# Fitting a nanobody to a Vibrio Arm DNA-binding domain protein

The surface this nanobody covered ran from a set of β-strands across to neighboring helices, with hydrophobic side chains in the middle and charged ones around the rim. It belonged to an Arm DNA-binding domain-containing protein from Vibrio parahaemolyticus. Every structure and binding effect described here came from calculation, not experiment.

Target sequence: MTITERALKSKNNFPTDKPHQDLADGGGLLARFYKSGKISFCYRFRWQGKQAILTIGTYPQVSLKEAREVHREAKKMLARENEHPLLCTMEQA

Starting nanobody: QVQLQESGGGLVQPGGSLRLSCAASGLLLFLYQTSWYRQAPGKERELVATTDLAPSRAQYADSVKGRFTISRDNAKNTVSLQMNSLKPEDTAVYYCNLRPLLEGMDEEYWGQGTQVTVSS

Folding the sequences together gives this model.
Amino acid sequence: MTITERALKSKNNFPTDKPHQDLADGGGLLARFYKSGKISFCYRFRWQGKQAILTIGTYPQVSLKEAREVHREAKKMLARENEHPLLCTMEQA
Amino acid sequence: QVQLQESGGGLVQPGGSLRLSCAASGLLLFLYQTSWYRQAPGKERELVATTDLAPSRAQYADSVKGRFTISRDNAKNTVSLQMNSLKPEDTAVYYCNLRPLLEGMDEEYWGQGTQVTVSS
Repeated sequence: MTITERALKSKNNFPTDKPHQDLADGGGLLARFYKSGKISFCYRFRWQGKQAILTIGTYPQVSLKEAREVHREAKKMLARENEHPLLCTMEQA
Repeated sequence: QVQLQESGGGLVQPGGSLRLSCAASGLLLFLYQTSWYRQAPGKERELVATTDLAPSRAQYADSVKGRFTISRDNAKNTVSLQMNSLKPEDTAVYYCNLRPLLEGMDEEYWGQGTQVTVSS
């Protein structure tokens, strides 16, 4: 199931006792719906054997289209770093 | 180790242009929200421009809109500030700033600053 503009424009918050709920778009891209009504695009991926979550931006200032473009670029940059590590010393700090 | 190296400052006449650059090492700039701040003598440090990962989401202080452009080159691990139509009130030390976009990280980085002086 992918994110739709209808889901993003809904005025109803997801019912939850948690601080947020996530709606997946695939490939690790998700929309995070906060209790406050804030919606953020995030990218969940594995980094050095651990789960990492990268904040892309807040809807609607960042559109769904833009979030998908950033997600594509993020995957490309991380693949490049894994193939030819530029900043591996950062990981050991 | 993390290092931020600002460059491109200097003395320029009113109406002139400068391009500031901030080169990062020891981290992937791509994982950070990038900003330029400035501080004039006797004043508080102020935000000049900021951008995140979204290509259309640069934000600017009202005093610099239309004159300054922030850009980033993730492949070269640099962020830049193009400053056009410079005015004496733009005189300040300019700092690059990185704030993490990864959840659970909170370490912010600052450059040492580069002086921009606009004077006839």

Residues are numbered sequentially along each chain, not by an antibody scheme. In the starting model, the nanobody's CDR1 loop reached from target L54 to the helical residues A74, M77, E81 and L87. CDR2 covered target I56, Q61, V62, E66 and V70, while CDR3 paired with the backbone of the target strand at I53 and T55. Each variant was made from the best design so far and compared with it.

## Variant 1: R57Y+L101T

R57Y+L101T was predicted to diminish binding and was dropped. In CDR2, R57 had formed a salt bridge with target E66 and a hydrogen bond to the Q61 backbone, whereas tyrosine kept only the packing against V62. In CDR3, threonine lost the backbone hydrogen bond to target T55. The nanobody shifted, gaining some hydrophobic contacts but detaching its E103 from target R32 and I53. Either mutation could have been responsible.

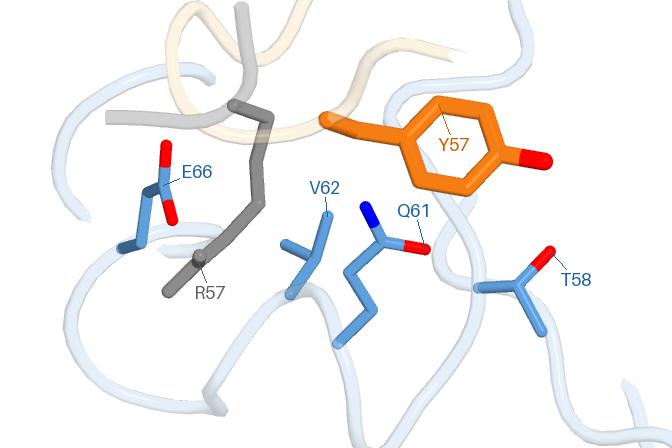
R57Y beside target Q61, V62 and E66, with the old side chain gray, the new one orange and target residues blue. The close-ups each come from a single predicted structure, whose polar contacts are dashed; the text goes by what most predictions agree on, which may be fewer bonds.

## Variant 2: L27G+L28W

The calculation disfavored L27G+L28W, so the starting design stood. Position 27 in CDR1 only grazed target L87, before and after. Tryptophan at 28 kept the contacts with target E81 and L87, reached M77 and added a hydrogen bond to E81. These apparent gains did not explain the result.

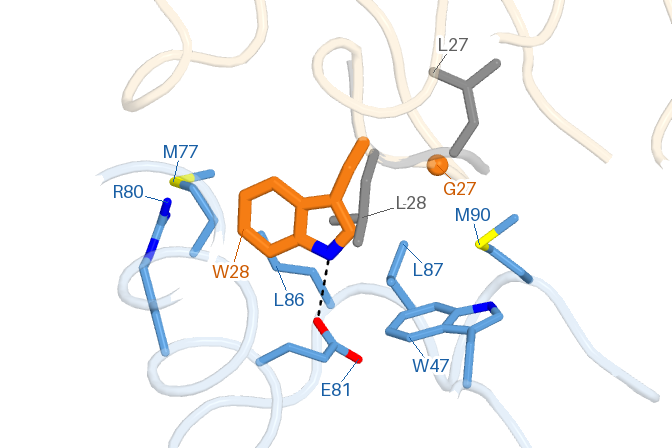
L27G+L28W with target M77, E81 and L87.

## Variant 3: L27R+R57K

L27R+R57K left predicted binding about the same and was not kept. Lysine, also long and positively charged, reproduced arginine's contacts with target Q61, V62 and E66, while R27 stayed at the margin. Nanobody N77 picked up target L86, and nanobody L28 slipped off target E81.

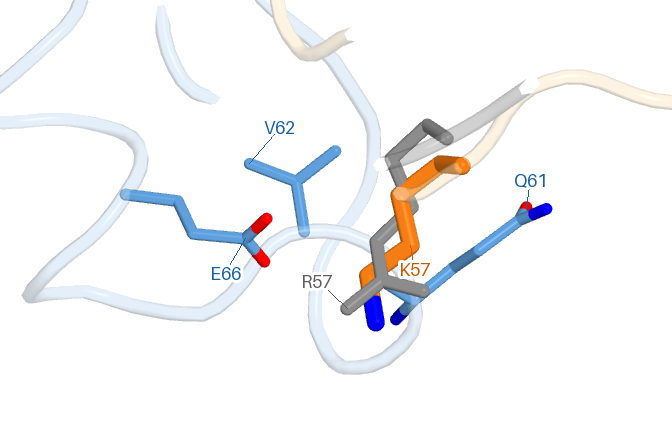
R57K with target Q61, V62 and E66.

## Variant 4: F30I

F30I was predicted to stabilize the complex and became the best design so far. The CDR1 phenylalanine had spanned target L54, A74 and M77. Isoleucine gave up the strand residue and lay wholly against the helix, on target E73, A74 and M77. The smaller, branched side chain probably fitted that helical face more comfortably than a rigid ring.

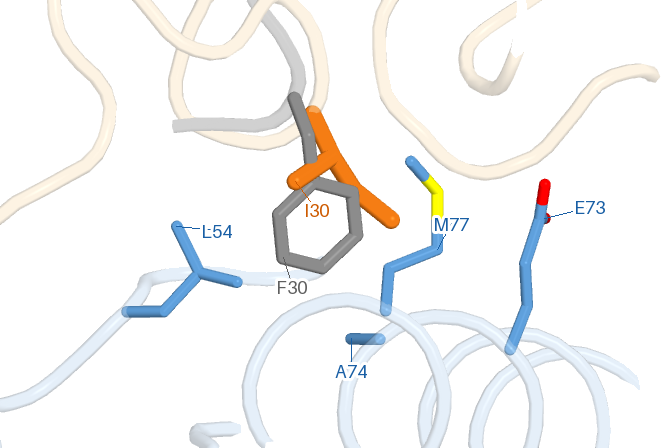
F30I with target L54, E73, A74 and M77.

## Variant 5: E107D

The calculation was essentially indifferent to E107D, which was set aside. Neither acid at this CDR3 position made a lasting contact with the target, so shortening the side chain had little to disturb.

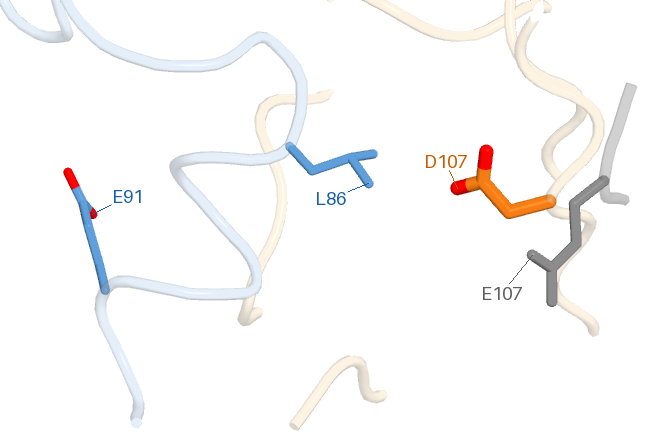
E107D with target L86 and E91.

## Variant 6: L53Y+L101V

L53Y+L101V was far less likely to bind, by the model, and was discarded. L53 in CDR2 had nestled among target L54, I56 and V70, and L101 in CDR3 had lain along target L54 and T55. The variant could not be placed reliably, leaving no new contacts to inspect. Tyrosine may have crowded the hydrophobic patch, or valine may have upset the strand pairing.

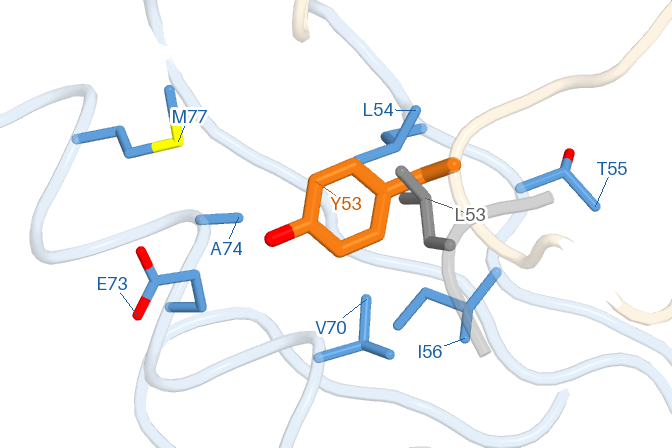
L53Y with target L54, I56 and V70.

## Variant 7: I30F+L102N

I30F+L102N was strongly disfavored by the calculation and went no further. No dependable binding geometry emerged. Because F30 merely restored the starting residue, which had supported a defined interface, the collapse pointed to L102N. That CDR3 leucine had rested on target F45, L54 and M90, nonpolar side chains that offer an asparagine amide little in return for the water it sheds.

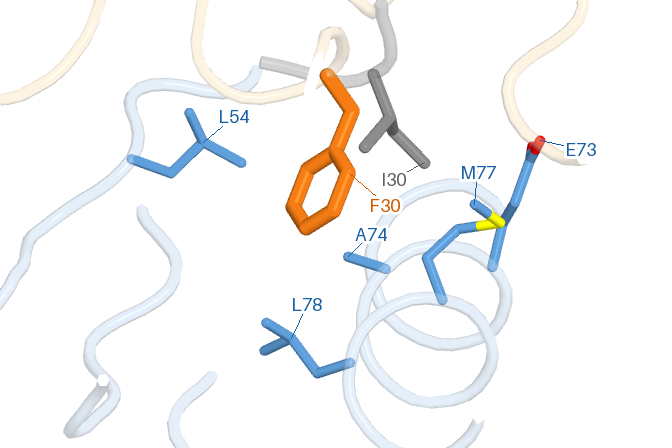
I30F with target L54, E73, A74 and M77.

## Variant 8: S56R

S56R made no appreciable difference to predicted binding, and serine stayed. In CDR2, it had hydrogen-bonded to target E66 through both backbone and side chain. Arginine instead formed salt bridges with target E66 and E69, apparently an even trade at this acidic rim.

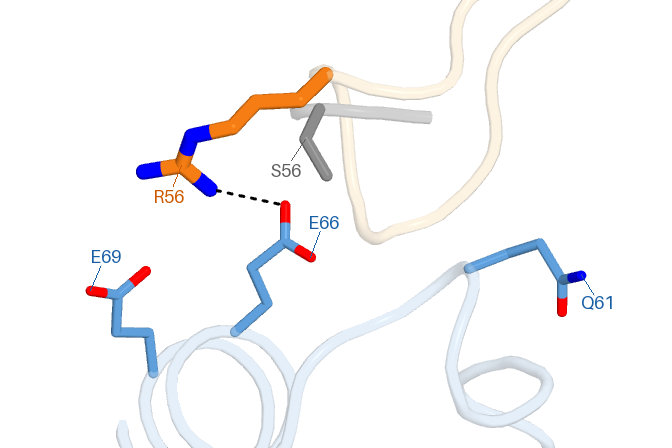
S56R with target Q61, E66 and E69.

## Variant 9: L53F

L53F was predicted to destabilize the complex severely and was rejected. The ring still met target L54 and V70 but no longer touched I56. The damage spread along CDR2: A54 left target V62, S56 lost a hydrogen bond to target E66, and R57 stopped packing against target Q61. This single mutation suggested that a ring at 53 was too bulky for the loop to seat properly.

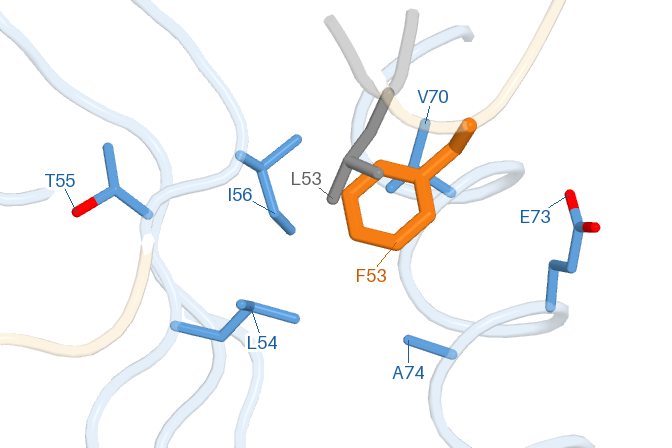
L53F with target L54, I56 and V70.

## Variant 10: L101T+G104L

With L101T+G104L the nanobody was less likely to bind, by the model, and neither mutation was kept. L104 found a new contact with target K50, but CDR3 lost its backbone hydrogen bonds to target T55 and I53. The same bonds had disappeared in variant 1, making the shared L101T the likelier cause, although it was not tested alone.

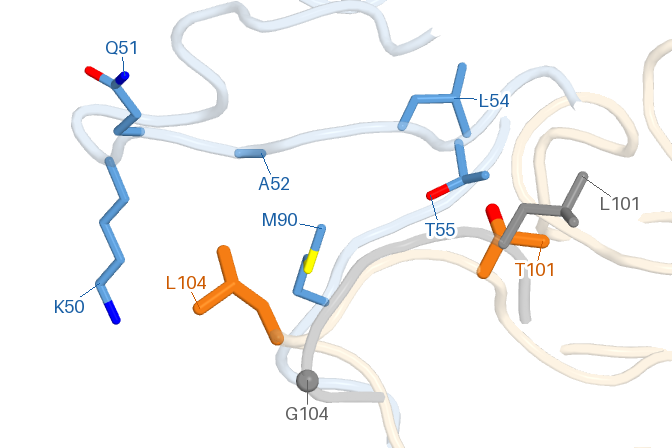
L101T+G104L with target K50, L54 and T55.

## Variant 11: L28A+G104D

L28A+G104D was predicted to diminish binding and was dropped. In the best design so far, L28 reached target W47, E81 and L87, but alanine retained only L87. Its CDR1 neighbors I30 and L31 picked up target L78 and W47, respectively. The new aspartate merely brushed target K50, without a salt bridge. Lost packing at 28 was a plausible cost, as was the loss of glycine's flexibility at 104.

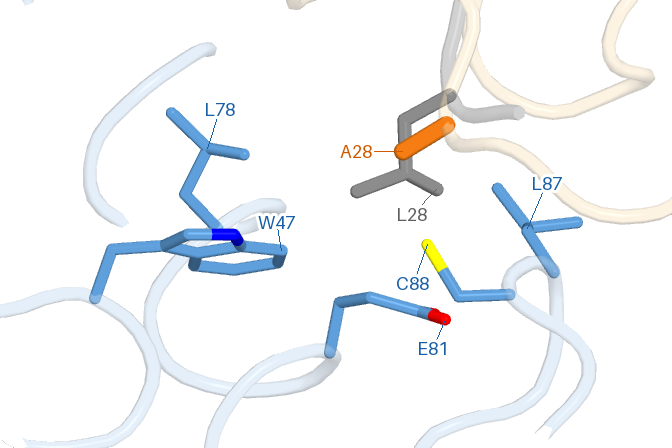
L28A with target W47, E81 and L87.

## Variant 12: R57T+E103I

R57T+E103I was predicted to boost binding, and both mutations joined F30I in the best design so far. Threonine largely let go of target Q61 and V62, yet CDR2 gained backbone hydrogen bonds from A54 to target I56 and from S56 to target Q61. Nanobody L27 also reached target T89. Isoleucine at 103 gave up the salt bridge to target R32 but kept both packing and backbone pairing with target I53. A shorter residue at 57 may have let CDR2 settle closer, and isoleucine suits an extended strand, but this variant could not separate the two effects.

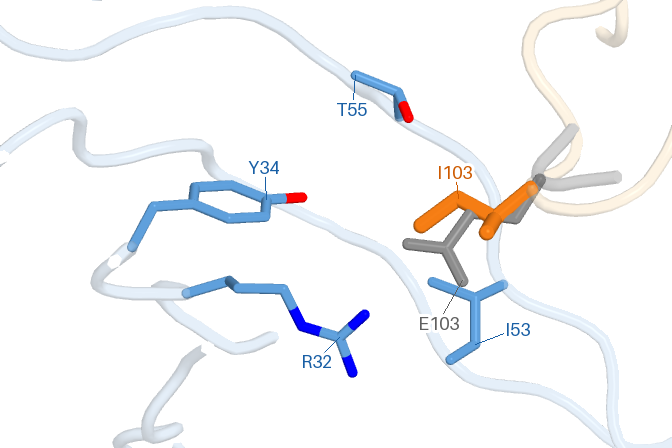
E103I with target R32, I53 and T55.

## Variant 13: L27P+L28T

The calculation disfavored L27P+L28T, and both leucines stayed. Proline lost the contact with target T89, while threonine held target E81 but not L87. Farther away, nanobody L101 lost its packing against target T55. The smaller residues probably left CDR1 with too little nonpolar surface, though proline could also have distorted the loop.

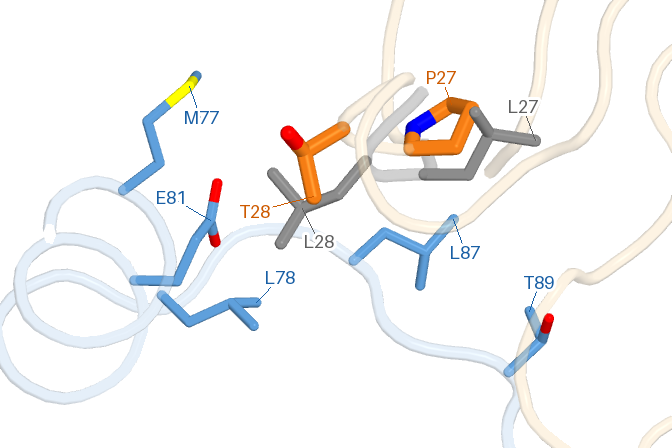
L27P+L28T with target E81, L87 and T89.

## Variant 14: L101I+E107D

L101I+E107D was predicted to diminish binding sharply and was discarded. Isoleucine touched target L54 but lost the hydrogen bonds to T55, and nanobody I103 lost its backbone bond to target I53. Aspartate removed a close approach between position 107 and the like-charged target E91, which should, if anything, have helped. Since E107D alone had been neutral earlier, L101I was the likely cause. Like threonine, isoleucine branches next to the backbone, which may have hindered strand pairing here.

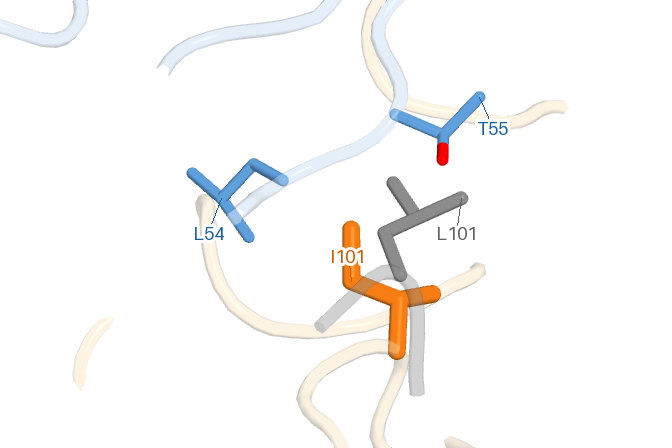
L101I with target L54 and T55.

## Variant 15: L28F+L53F

By the model, L28F+L53F was much less likely to bind, and it was abandoned. The leucines had covered target E81 and L87 from CDR1 and target L54, I56 and V70 from CDR2. With phenylalanines there, no trustworthy arrangement of the complex was found. L53F had been very damaging alone, so little could be concluded about L28F.

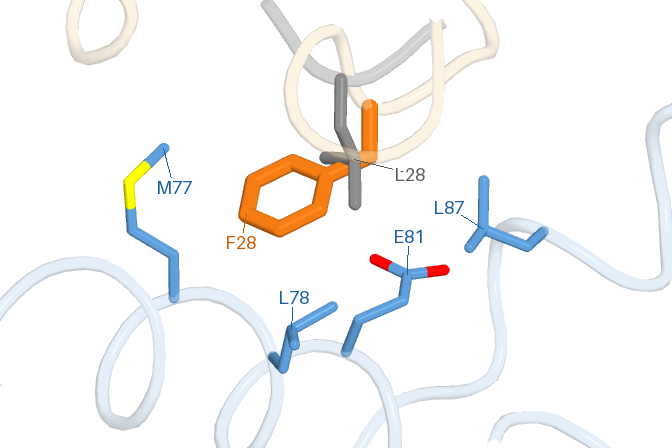
L28F with target M77, E81 and L87.

## Variant 16: P55E+M105S

P55E+M105S left the predicted stability of the complex about level and was not adopted. Unlike proline, glutamate has a backbone NH, and position 55 now made a backbone hydrogen bond to target E66. Against that, serine lost methionine's contact with target E91, and nanobody A54 lost its bond to target I56. Gains and losses seemed to cancel.

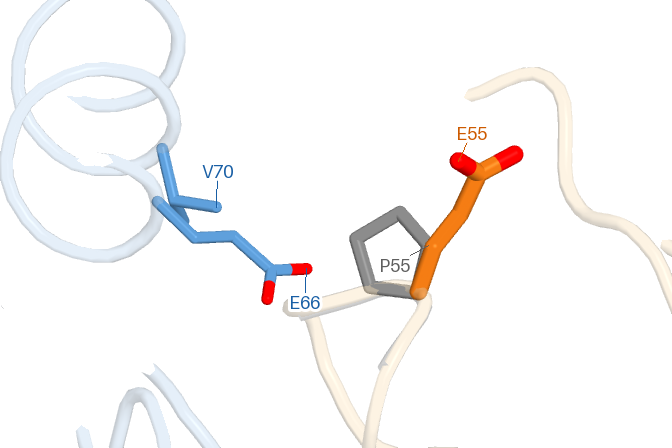
P55E with target E66 and V70.

## Variant 17: D52G+P100S

The calculation favored D52G+P100S, and both mutations were carried forward. D52 had only skimmed target I56, P100 had made no persistent contact, and neither replacement engaged the target. Elsewhere, nanobody I30 regained packing against target E73, and framework N74 hydrogen-bonded to the same glutamate, while contacts with target I56 and T89 were lost. The contacts did not clearly explain the gain, which may have come from greater freedom in the loops.

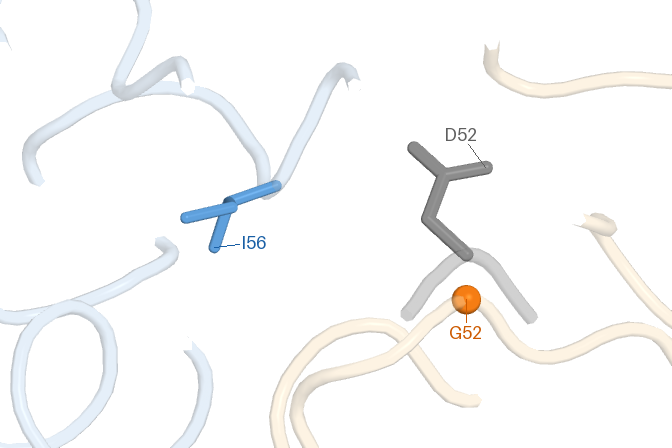
D52G with target I56.

## Variant 18: I103E+M105E

I103E+M105E was neither favored nor disfavored by the calculation and was not retained. Glutamate at 103 restored the salt bridge to target R32 and preserved the pairing with target I53, while position 105 stayed out of contact. Both residues evidently served at 103, hinting that the gain in variant 12 owed more to R57T.

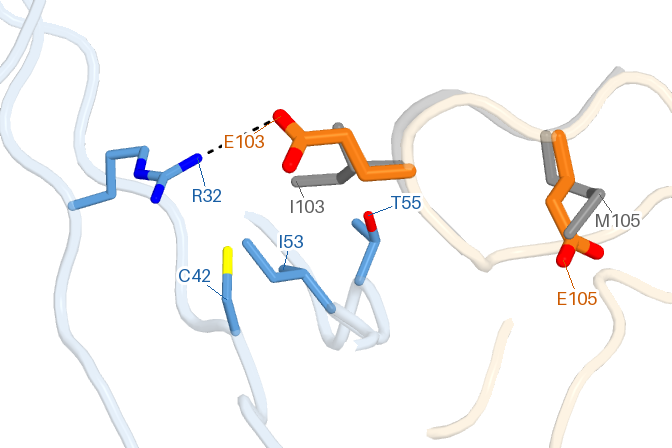
I103E+M105E with target R32, I53 and T55.

## The final design

The best design overall carried F30I+D52G+R57T+P100S+E103I. By the model, it was far more likely to bind than the starting nanobody, and its interface was predicted with confidence.

Final sequence: QVQLQESGGGLVQPGGSLRLSCAASGLLLILYQTSWYRQAPGKERELVATTGLAPSTAQYADSVKGRFTISRDNAKNTVSLQMNSLKPEDTAVYYCNLRSLLIGMDEEYWGQGTQVTVSS

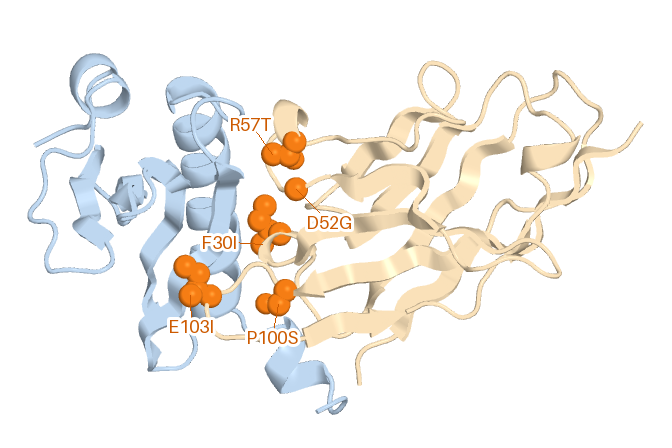
The whole final complex, with the target pale blue, the nanobody pale orange and side chains that differ from the start as orange spheres.

## What this target wants from a binder

The predictions favored medium-sized aliphatic side chains over the hydrophobic center. Nanobody L31, L53 and L102 converged on target L54, I30 fitted the helix at target A74 and M77 better than phenylalanine, and L28 covered target W47, E81 and L87. They also favored intact backbone pairing from CDR3 to target I53 and T55, with leucine at 101 and either isoleucine or glutamate at 103.

At the rim, neutral hydrogen-bonding residues sufficed, with nanobody S56 engaging target Q61 and E66 and nanobody N74 engaging target E73. Added salt bridges brought no clear predicted benefit. Small residues at nanobody positions 52, 57 and 100 were favored, though each arrived as part of a pair.

The predictions argued most clearly against an aromatic ring at nanobody position 53 and asparagine at 102. Every variant with a β-branched residue at 101 or a replacement for L28 was also disfavored, although each carried a second mutation that could have contributed.